# Shaping a nanobody against a Fusobacterium methylase-domain protein

The surface this nanobody covers combines nonpolar side chains from strands and helices with charged helix residues and a polar loop. It belongs to the target, a DNA methylase adenine-specific domain-containing protein from Fusobacterium.

Target sequence, possibly a single domain: MDINKQIDQLIGVTESYKAPEKLLEIVLDYHRLKKVTLEMLKAHNYKMDYDWFHEYFQSEHADRKNNKQDFTPNSIGNLLIRLNRKTEGIIYEPACGTGGIIIQNWNVAREQYGILHFNPNDRLYICEELTDRTIPFLLFNLALRGVNAIVVQCDALTRKAKTFYHVFNENNDFMEISEVSKIEPFHAKKVLGEFGLVYYLDEEKEGEKIE

Starting nanobody (VHH, 126 residues): QVQLVESGGGLVQAGGSLRLSCAVSGRTSSSYAFGWFRQAPGKEREFVATINGGGTSTLYADSVKGRFTISRDTAKNMVFLQMNSLKIEDTALYYCAVNVVAVYLVWSSVNAWDYWGQGTQVTVSS

Predicted complex (target, then binder):
Amino acid sequence: MDINKQIDQLIGVTESYKAPEKLLEIVLDYHRLKKVTLEMLKAHNYKMDYDWFHEYFQSEHADRKNNKQDFTPNSIGNLLIRLNRKTEGIIYEPACGTGGIIIQNWNVAREQYGILHFNPNDRLYICEELTDRTIPFLLFNLALRGVNAIVVQCDALTRKAKTFYHVFNENNDFMEISEVSKIEPFHAKKVLGEFGLVYYLDEEKEGEKIE
Amino acid sequence: QVQLVESGGGLVQAGGSLRLSCAVSGRTSSSYAFGWFRQAPGKEREFVATINGGGTSTLYADSVKGRFTISRDTAKNMVFLQMNSLKIEDTALYYCAVNVVAVYLVWSSVNAWDYWGQGTQVTVSS
Repeated sequence: MDINKQIDQLIGVTESYKAPEKLLEIVLDYHRLKKVTLEMLKAHNYKMDYDWFHEYFQSEHADRKNNKQDFTPNSIGNLLIRLNRKTEGIIYEPACGTGGIIIQNWNVAREQYGILHFNPNDRLYICEELTDRTIPFLLFNLALRGVNAIVVQCDALTRKAKTFYHVFNENNDFMEISEVSKIEPFHAKKVLGEFGLVYYLDEEKEGEKIE
Repeated sequence: QVQLVESGGGLVQAGGSLRLSCAVSGRTSSSYAFGWFRQAPGKEREFVATINGGGTSTLYADSVKGRFTISRDTAKNMVFLQMNSLKIEDTALYYCAVNVVAVYLVWSSVNAWDYWGQGTQVTVSS
């Protein structure tokens, strides 16, 4: 079976362009998230070391014409992570996409510490991504790996934020799927401010005069 | 909106024990974290102990490890601090607090906490 069609079926859509909206509903409902995650893991032979959805988006292009490019911003990010070897504390990525760079960091950490010493609470991923299309897949990729993260839907250059999400592993158990919820901006900005990150909401008239 | 009311403070001799209680009222979430902080006269408020909403993860300041135990009763919406082997240096006003976006890595930072109680005084005498 075509894996991309199987992804569509597991999300519960007949047309792939509807997948982001439906997946967001699933991700914000922990019971549905758990159910879909187990089926997605099975469909990908339980391989968690890569971004399944990178290929999913490429398949839409391949249906019209196969023009393969070795396109992966994640390849550069993976090299930088391995050279730096920073796999604890705050891990900030201002253009996450569907999370490929974060997945590589996560996998390096998992290999480094092993299952006995790999604790979700030792890392916080702070992820920034702009589009409604990518955010649901980013959240899914983070949650299925049991990480702690704050995801900000924002323009990384202007710092204008639309939505804040918390990916939360309550029990500090890397084998558990994280819960995902929207956060009120006031509380999210308070925590993110501890790390020097500033965000503006649409109603904050940044750089504009209001009278 | 979350309200916090501490109780159980008092005067105790060094080497003694006290149990502080914090009644939590209002809306809470499984993703909230709860903590105890303290402030001695002339000093800044400092971290003591934190527990997650489910009661499964804790963090302690080095100065209290092995002597203090934080615990939570989720059914009664209570947070406790069992303080043993008390020292004169433990004398302070003890505050209960809530961290709404529960991030383990900021639990020791006072500025990350969203709601605070009025505090309960603990005085340790020689």

Every binding verdict here rests on a modelled complex, so structures and outcomes alike are computed, not measured. Residues are numbered sequentially along each chain, not by an antibody scheme.

At the start, the binder's CDR1 loop lies against target F168, CDR2 hydrogen-bonds to target E170 and N171, and CDR3 covers most of the remaining site. Each trial alters the parent, meaning the best design so far, and is judged against it.

## CDR3 across the target's helices and strands

Trial 1. What is the likely effect of Y to P at position 104 together with S to T at position 109?

Prediction: Likely a loss in binding. In the parent, binder Y104 rests against target N121, and binder S109 hydrogen-bonds to target E194. The variant has no reliable placement on the target. Proline removes an aromatic ring and restricts the backbone, while threonine adds bulk beside the hydroxyl, so either change could be responsible.

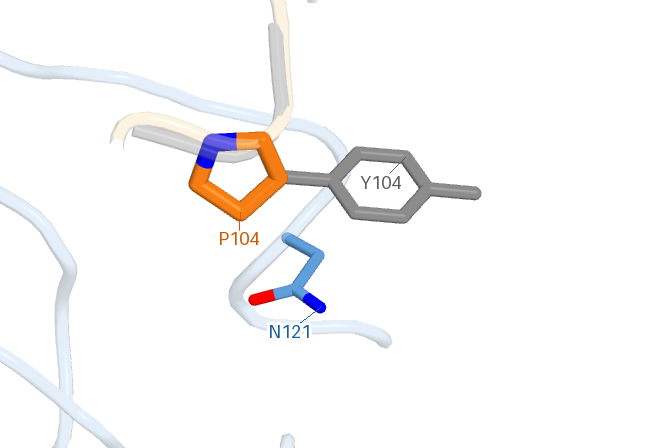
Y to P at position 104 beside target N121, with the old side chain gray, the new one orange and the target blue. In every panel, a dashed line is a polar contact in that particular model; the text follows the consensus of the predictions, so the two can differ.

Trial 2. Is N to E at position 111 positive, negative or null for affinity?

Prediction: Strongly negative, most likely. Binder N111 only grazes target K190 and E194, yet the variant yields no trustworthy pose. Repulsion between the new glutamate and target E194 may outweigh any attraction to the lysine.

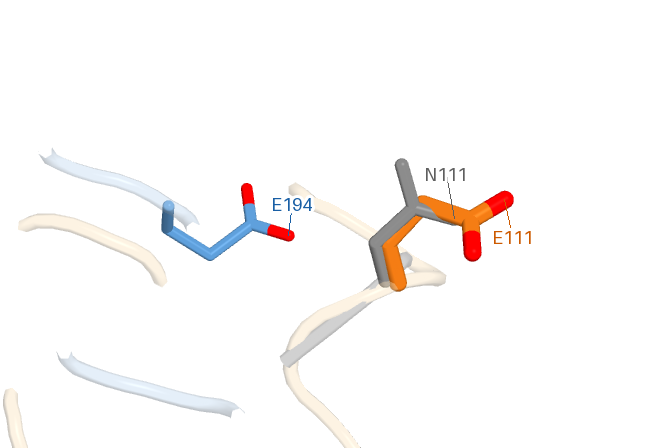
N to E at position 111, with target E194.

Trial 3. V to G at position 106 would impair recognition of the target: true or false?

Prediction: True; recognition is expected to suffer badly. Binder V106 sits against target F195, and with glycine the binding arrangement becomes uncertain. Removing the side chain probably costs a hydrophobic contact and makes the loop floppier.

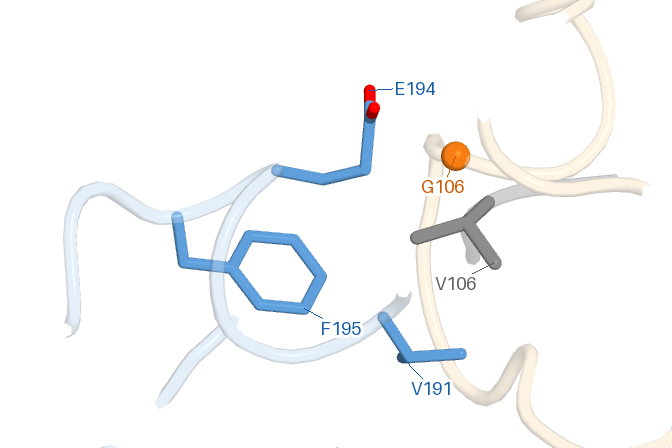
V to G at position 106, laid onto the parent's pose, with target V191, E194 and F195.

Trial 4. Does the variant with V to F at position 106 hold the target more tightly?

Prediction: Seemingly not; its modelled grip loosens. Phenylalanine keeps a nonpolar group available for target F195, but no dependable pose emerges. Taken with the glycine result, this suggests that the site suits a hydrophobic side chain of about valine's size.

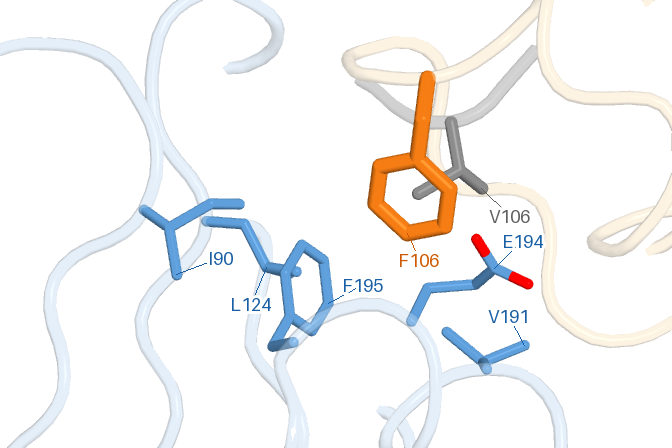
V to F at position 106 among target I90, L124, V191, E194 and F195.

Trial 5. What is the net effect on binding of V to M at position 103?

Prediction: A large net loss is expected. Binder V103 nestles against target L124 and V191, whereas the methionine variant cannot be placed with confidence. Both side chains are nonpolar, so shape may matter: methionine is longer and more flexible than branched valine.

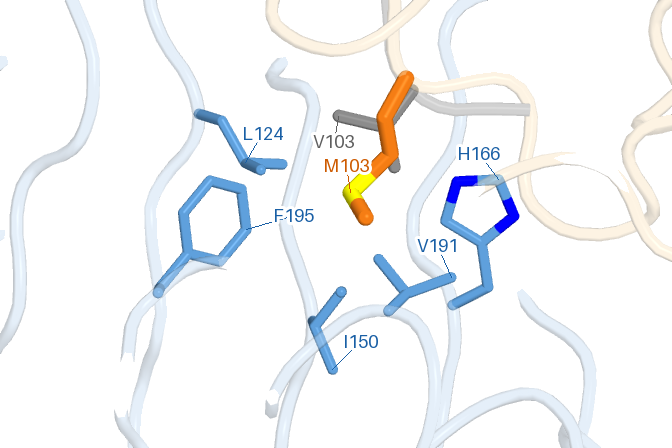
V to M at position 103 among target L124, I150, H166, V191 and F195.

Trial 6. What is A to V at position 112 likely to do?

Prediction: Likely a large gain in binding. Binder A112 scarcely reaches target K190 and E194, while valine settles against target V191 and E194. Binder D114 also gains a salt bridge to target K190. The added methyl groups plausibly fill spare room along the helix and steady the neighbouring loop. This variant becomes the parent.

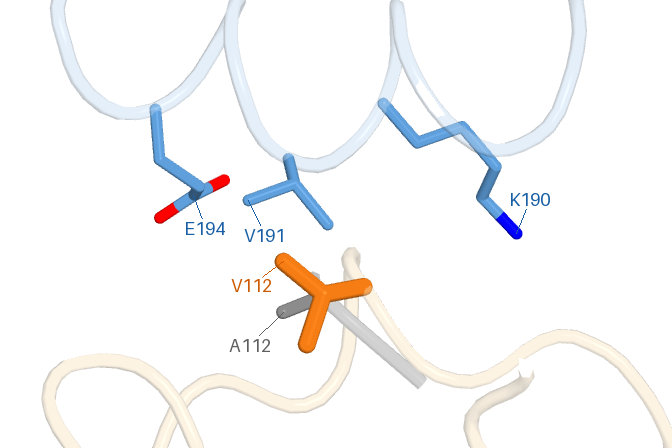
A to V at position 112 beside target K190, V191 and E194.

## CDR1 and the flanks of CDR3

Trial 7. How do S to R at position 31 and S to N at position 109 together rate for affinity: positive, negative or null?

Prediction: Strongly negative, most likely. Binder position 31 still meets target F168, and position 109 still hydrogen-bonds to target E194, but the pose shifts. Binder W107 gains contact with target E194 and F195, while binder V101 leaves target H166, binder V103 leaves target L124, and binder S57 loses its hydrogen bond to target N121. Making room for arginine may displace the nanobody, although neither change is tested alone.

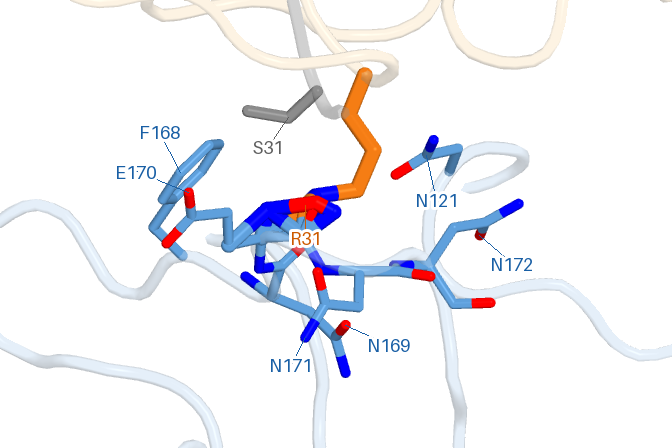
S to R at position 31, with the parent laid onto the new pose, near target N121, F168 and the loop around E170.

Trial 8. S to F at position 30 plus V to F at position 101 would impair recognition: true or false?

Prediction: True; computed recognition falls sharply. In the parent, binder S30 hydrogen-bonds to target E179, and binder V101 is surrounded by target H166, I183, H187 and V191. The variant finds no convincing pose. Phenylalanine cannot replace serine's hydrogen bond and may overfill valine's pocket, but the two effects cannot be separated.

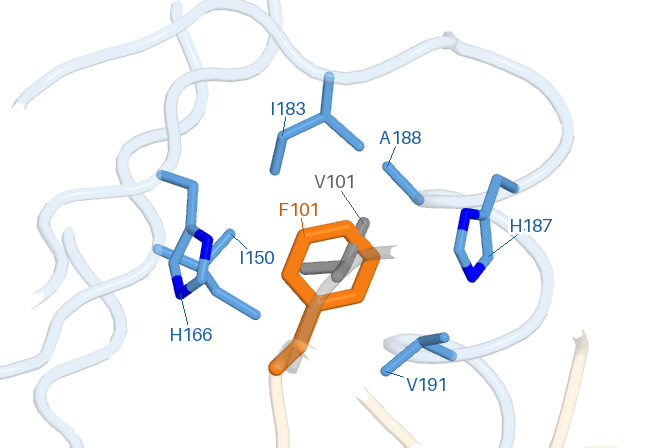
V to F at position 101 among target I150, H166, I183, H187, A188 and V191.

Trial 9. Does N to L at position 99 give a tighter hold on the target?

Prediction: Seemingly yes; the modelled hold tightens. Both residues only brush target V191, so direct contact does not explain the gain. Elsewhere, binder V103 reaches target I150 and binder V106 reaches target V191, while binder T56 loses its packing against target N171 and binder S57 its hydrogen bond to target N121. Leucine may act by adjusting how CDR3 sits. L99 joins V112 in the parent.

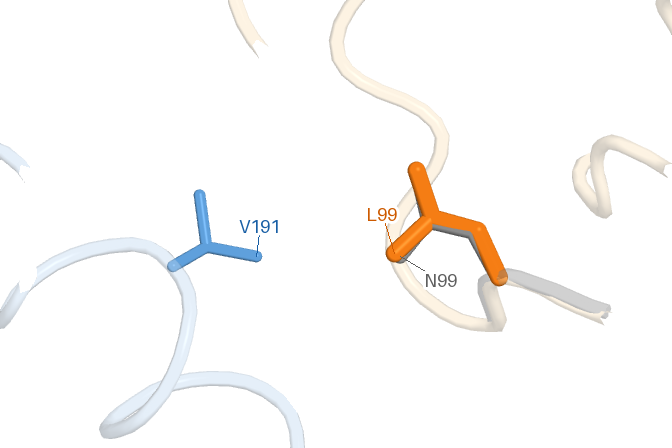
N to L at position 99, with target V191.

## CDR2 and the strands beside target H187

Trial 10. What is the net effect of G to Y at position 54 combined with V to S at position 103?

Prediction: A net loss in computed binding. Binder Y54 keeps the backbone hydrogen bond to target E170 and also leans against that residue. At position 103, serine retains target L124 but gives up valine's contacts with target I150 and V191. New hydrogen bonds (binder S30 to target E179, the binder A102 backbone to target H166) and contact between binder L105 and target I90 do not compensate. A hydroxyl on a hydrophobic patch is a plausible cause, though tyrosine may contribute.

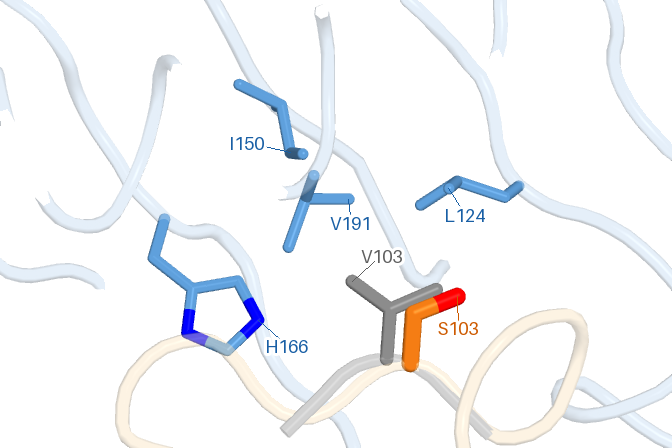
V to S at position 103, with target L124, I150, H166 and V191.

Trial 11. What is the likely effect of V to S at position 101?

Prediction: Likely a large loss in binding. Binder V101 occupies the pocket formed by target H166, I183, H187 and V191, and with serine the complex is no longer reliably modelled. The smaller, polar side chain probably fills this space poorly and is costly to remove from water.

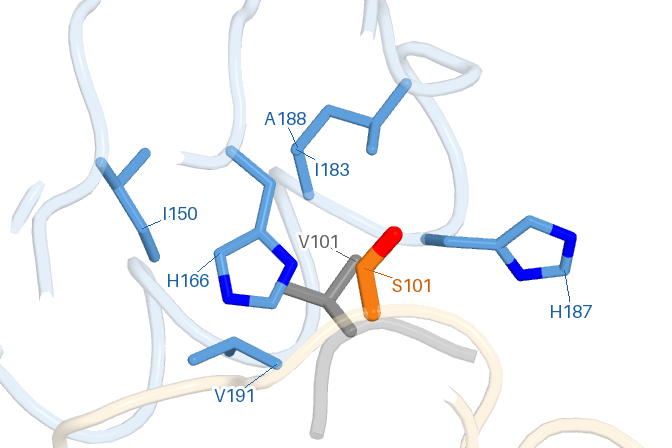
V to S at position 101, laid onto the parent's pose, with target residues including H166, I183, H187 and V191.

Trial 12. Is V to S at position 100 with Y to N at position 115 positive, negative or null for affinity?

Prediction: Strongly negative, most likely. Binder V100 and Y115 both press against target H187. Afterwards, S100 hardly reaches it and N115 has no consistent target contact. Uncovering the histidine ring probably explains the loss, though each change's share is unknown.

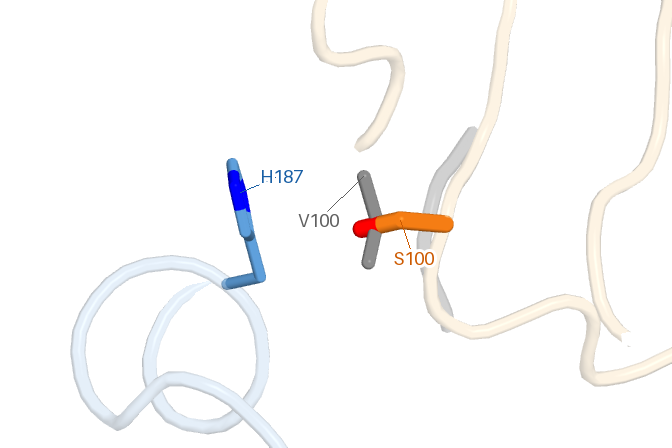
V to S at position 100 beside target H187.

Trial 13. V to P at position 100 would impair recognition: true or false?

Prediction: True; recognition is expected to weaken. Proline preserves the contact with target H187. Hydrogen bonds appear between binder T56 and the target E170 backbone, and between the binder N111 backbone and target K190. However, binder V101 loses target V191, suggesting that proline's rigid backbone moves its neighbour out of place.

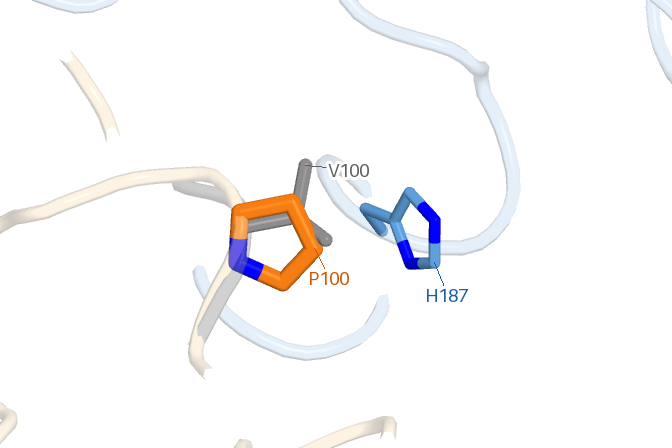
V to P at position 100 beside target H187.

## Around target R123, E170 and E194

Trial 14. Does the variant with L to H at position 105 and S to N at position 109 grip the target more tightly?

Prediction: Seemingly yes; a firmer grip is expected. Like the leucine it replaces, binder H105 contacts target R123 and L124, but it trades target G89 for I90. Binder N109 maintains the hydrogen bond to target E194. Target H166 passes from binder V101 to binder V103, which loses target V191. A flat, polar ring may suit this partly charged, partly nonpolar patch, but neither change can be credited alone. Both enter the parent.

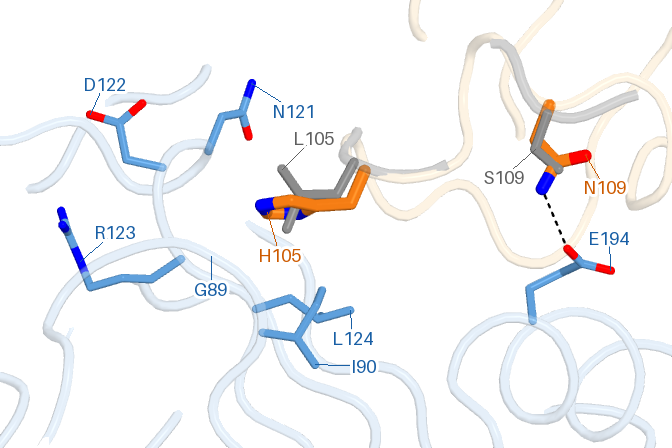
L to H at position 105 and S to N at position 109, with target residues including G89, I90, R123, L124 and E194.

Trial 15. What is the net effect on binding of G to S at position 54 with N to K at position 109?

Prediction: No net effect is expected. Binder S54 keeps the backbone hydrogen bond to target E170, lies against it and adds hydrogen bonds to target E170 and N171. The binder G53 backbone also bonds to target E170. Meanwhile, binder K109 touches target E194 without asparagine's hydrogen bond. The changes may cancel, or the new bonds may merely replace bonds to water. The parent stays.

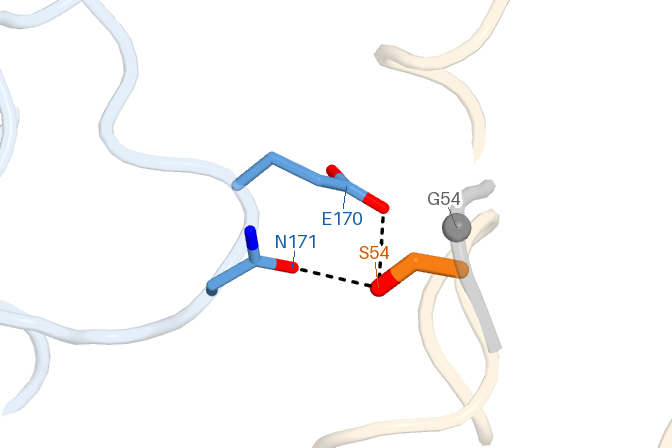
G to S at position 54 beside target E170 and N171.

Trial 16. What is G to S at position 53 likely to do?

Prediction: Likely no real change in binding. Glycine and serine both make only glancing contact with target E170, so the added hydroxyl appears to have little to do. The parent keeps glycine.

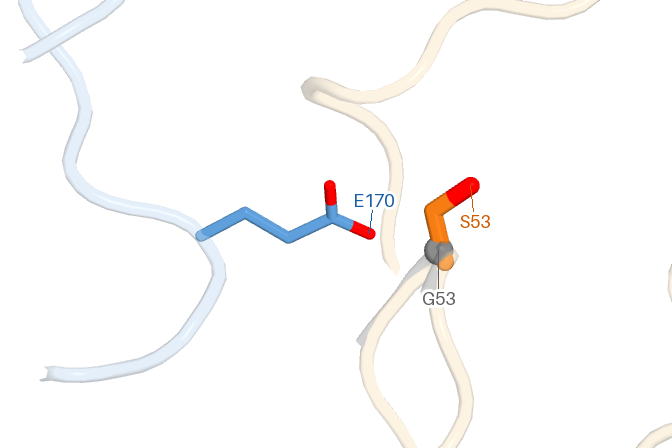
G to S at position 53, with target E170.

Trial 17. Is N to H at position 109 positive, negative or null for affinity?

Prediction: Null, most likely. Histidine hydrogen-bonds to target E194 just as asparagine does, suggesting that either donor serves. The parent keeps asparagine.

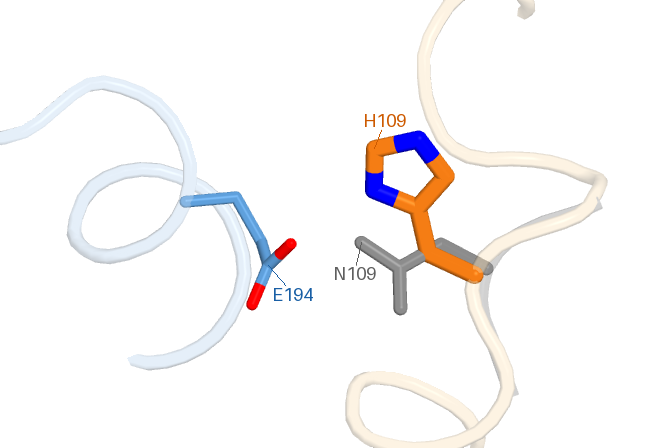
N to H at position 109 beside target E194.

## The whole interface

The best design carries N to L at position 99, L to H at position 105, S to N at position 109 and A to V at position 112. Its interface is confidently modelled, and its predicted binding is far better than that of the starting nanobody.

Final sequence: QVQLVESGGGLVQAGGSLRLSCAVSGRTSSSYAFGWFRQAPGKEREFVATINGGGTSTLYADSVKGRFTISRDTAKNMVFLQMNSLKIEDTALYYCAVLVVAVYHVWSNVNVWDYWGQGTQVTVSS

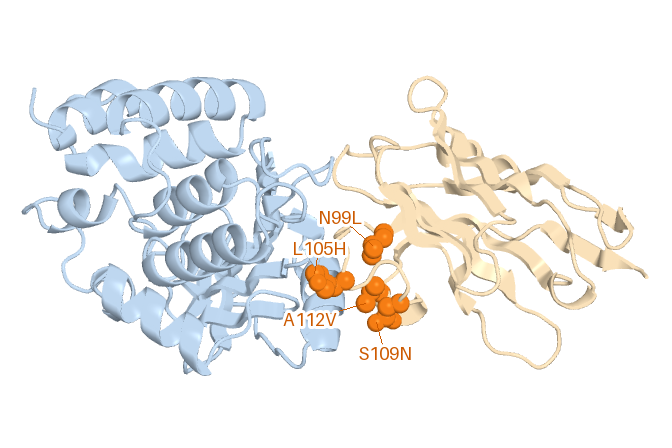
The whole final complex, with the target pale blue, the binder pale orange and the side chains that differ from the start as orange spheres.

The predictions favor an interface carried by compact hydrophobic side chains in CDR3. Binder V101 fits against target I183, H187 and V191; binder V103 against target L124, I150 and H166; binder V106 against target V191 and F195; and binder V112 against target V191 and E194. Leucine at binder position 99 seems to help indirectly.

Around this core, they favor keeping binder V100 and Y115 against target H187, an aspartate at position 114 for target K190, and histidine at position 105 paired with a hydrogen-bond donor at position 109 for target E194. The serines tried in CDR2 bring no evident benefit.

They disfavor replacing the valines at binder positions 101, 103 and 106 with the larger, smaller or more polar residues tried, placing an acid at position 111 near target E194, and putting proline at position 100. Proline at position 104 and bulky residues at positions 30 and 31 also warrant caution, although each is tried only alongside another change.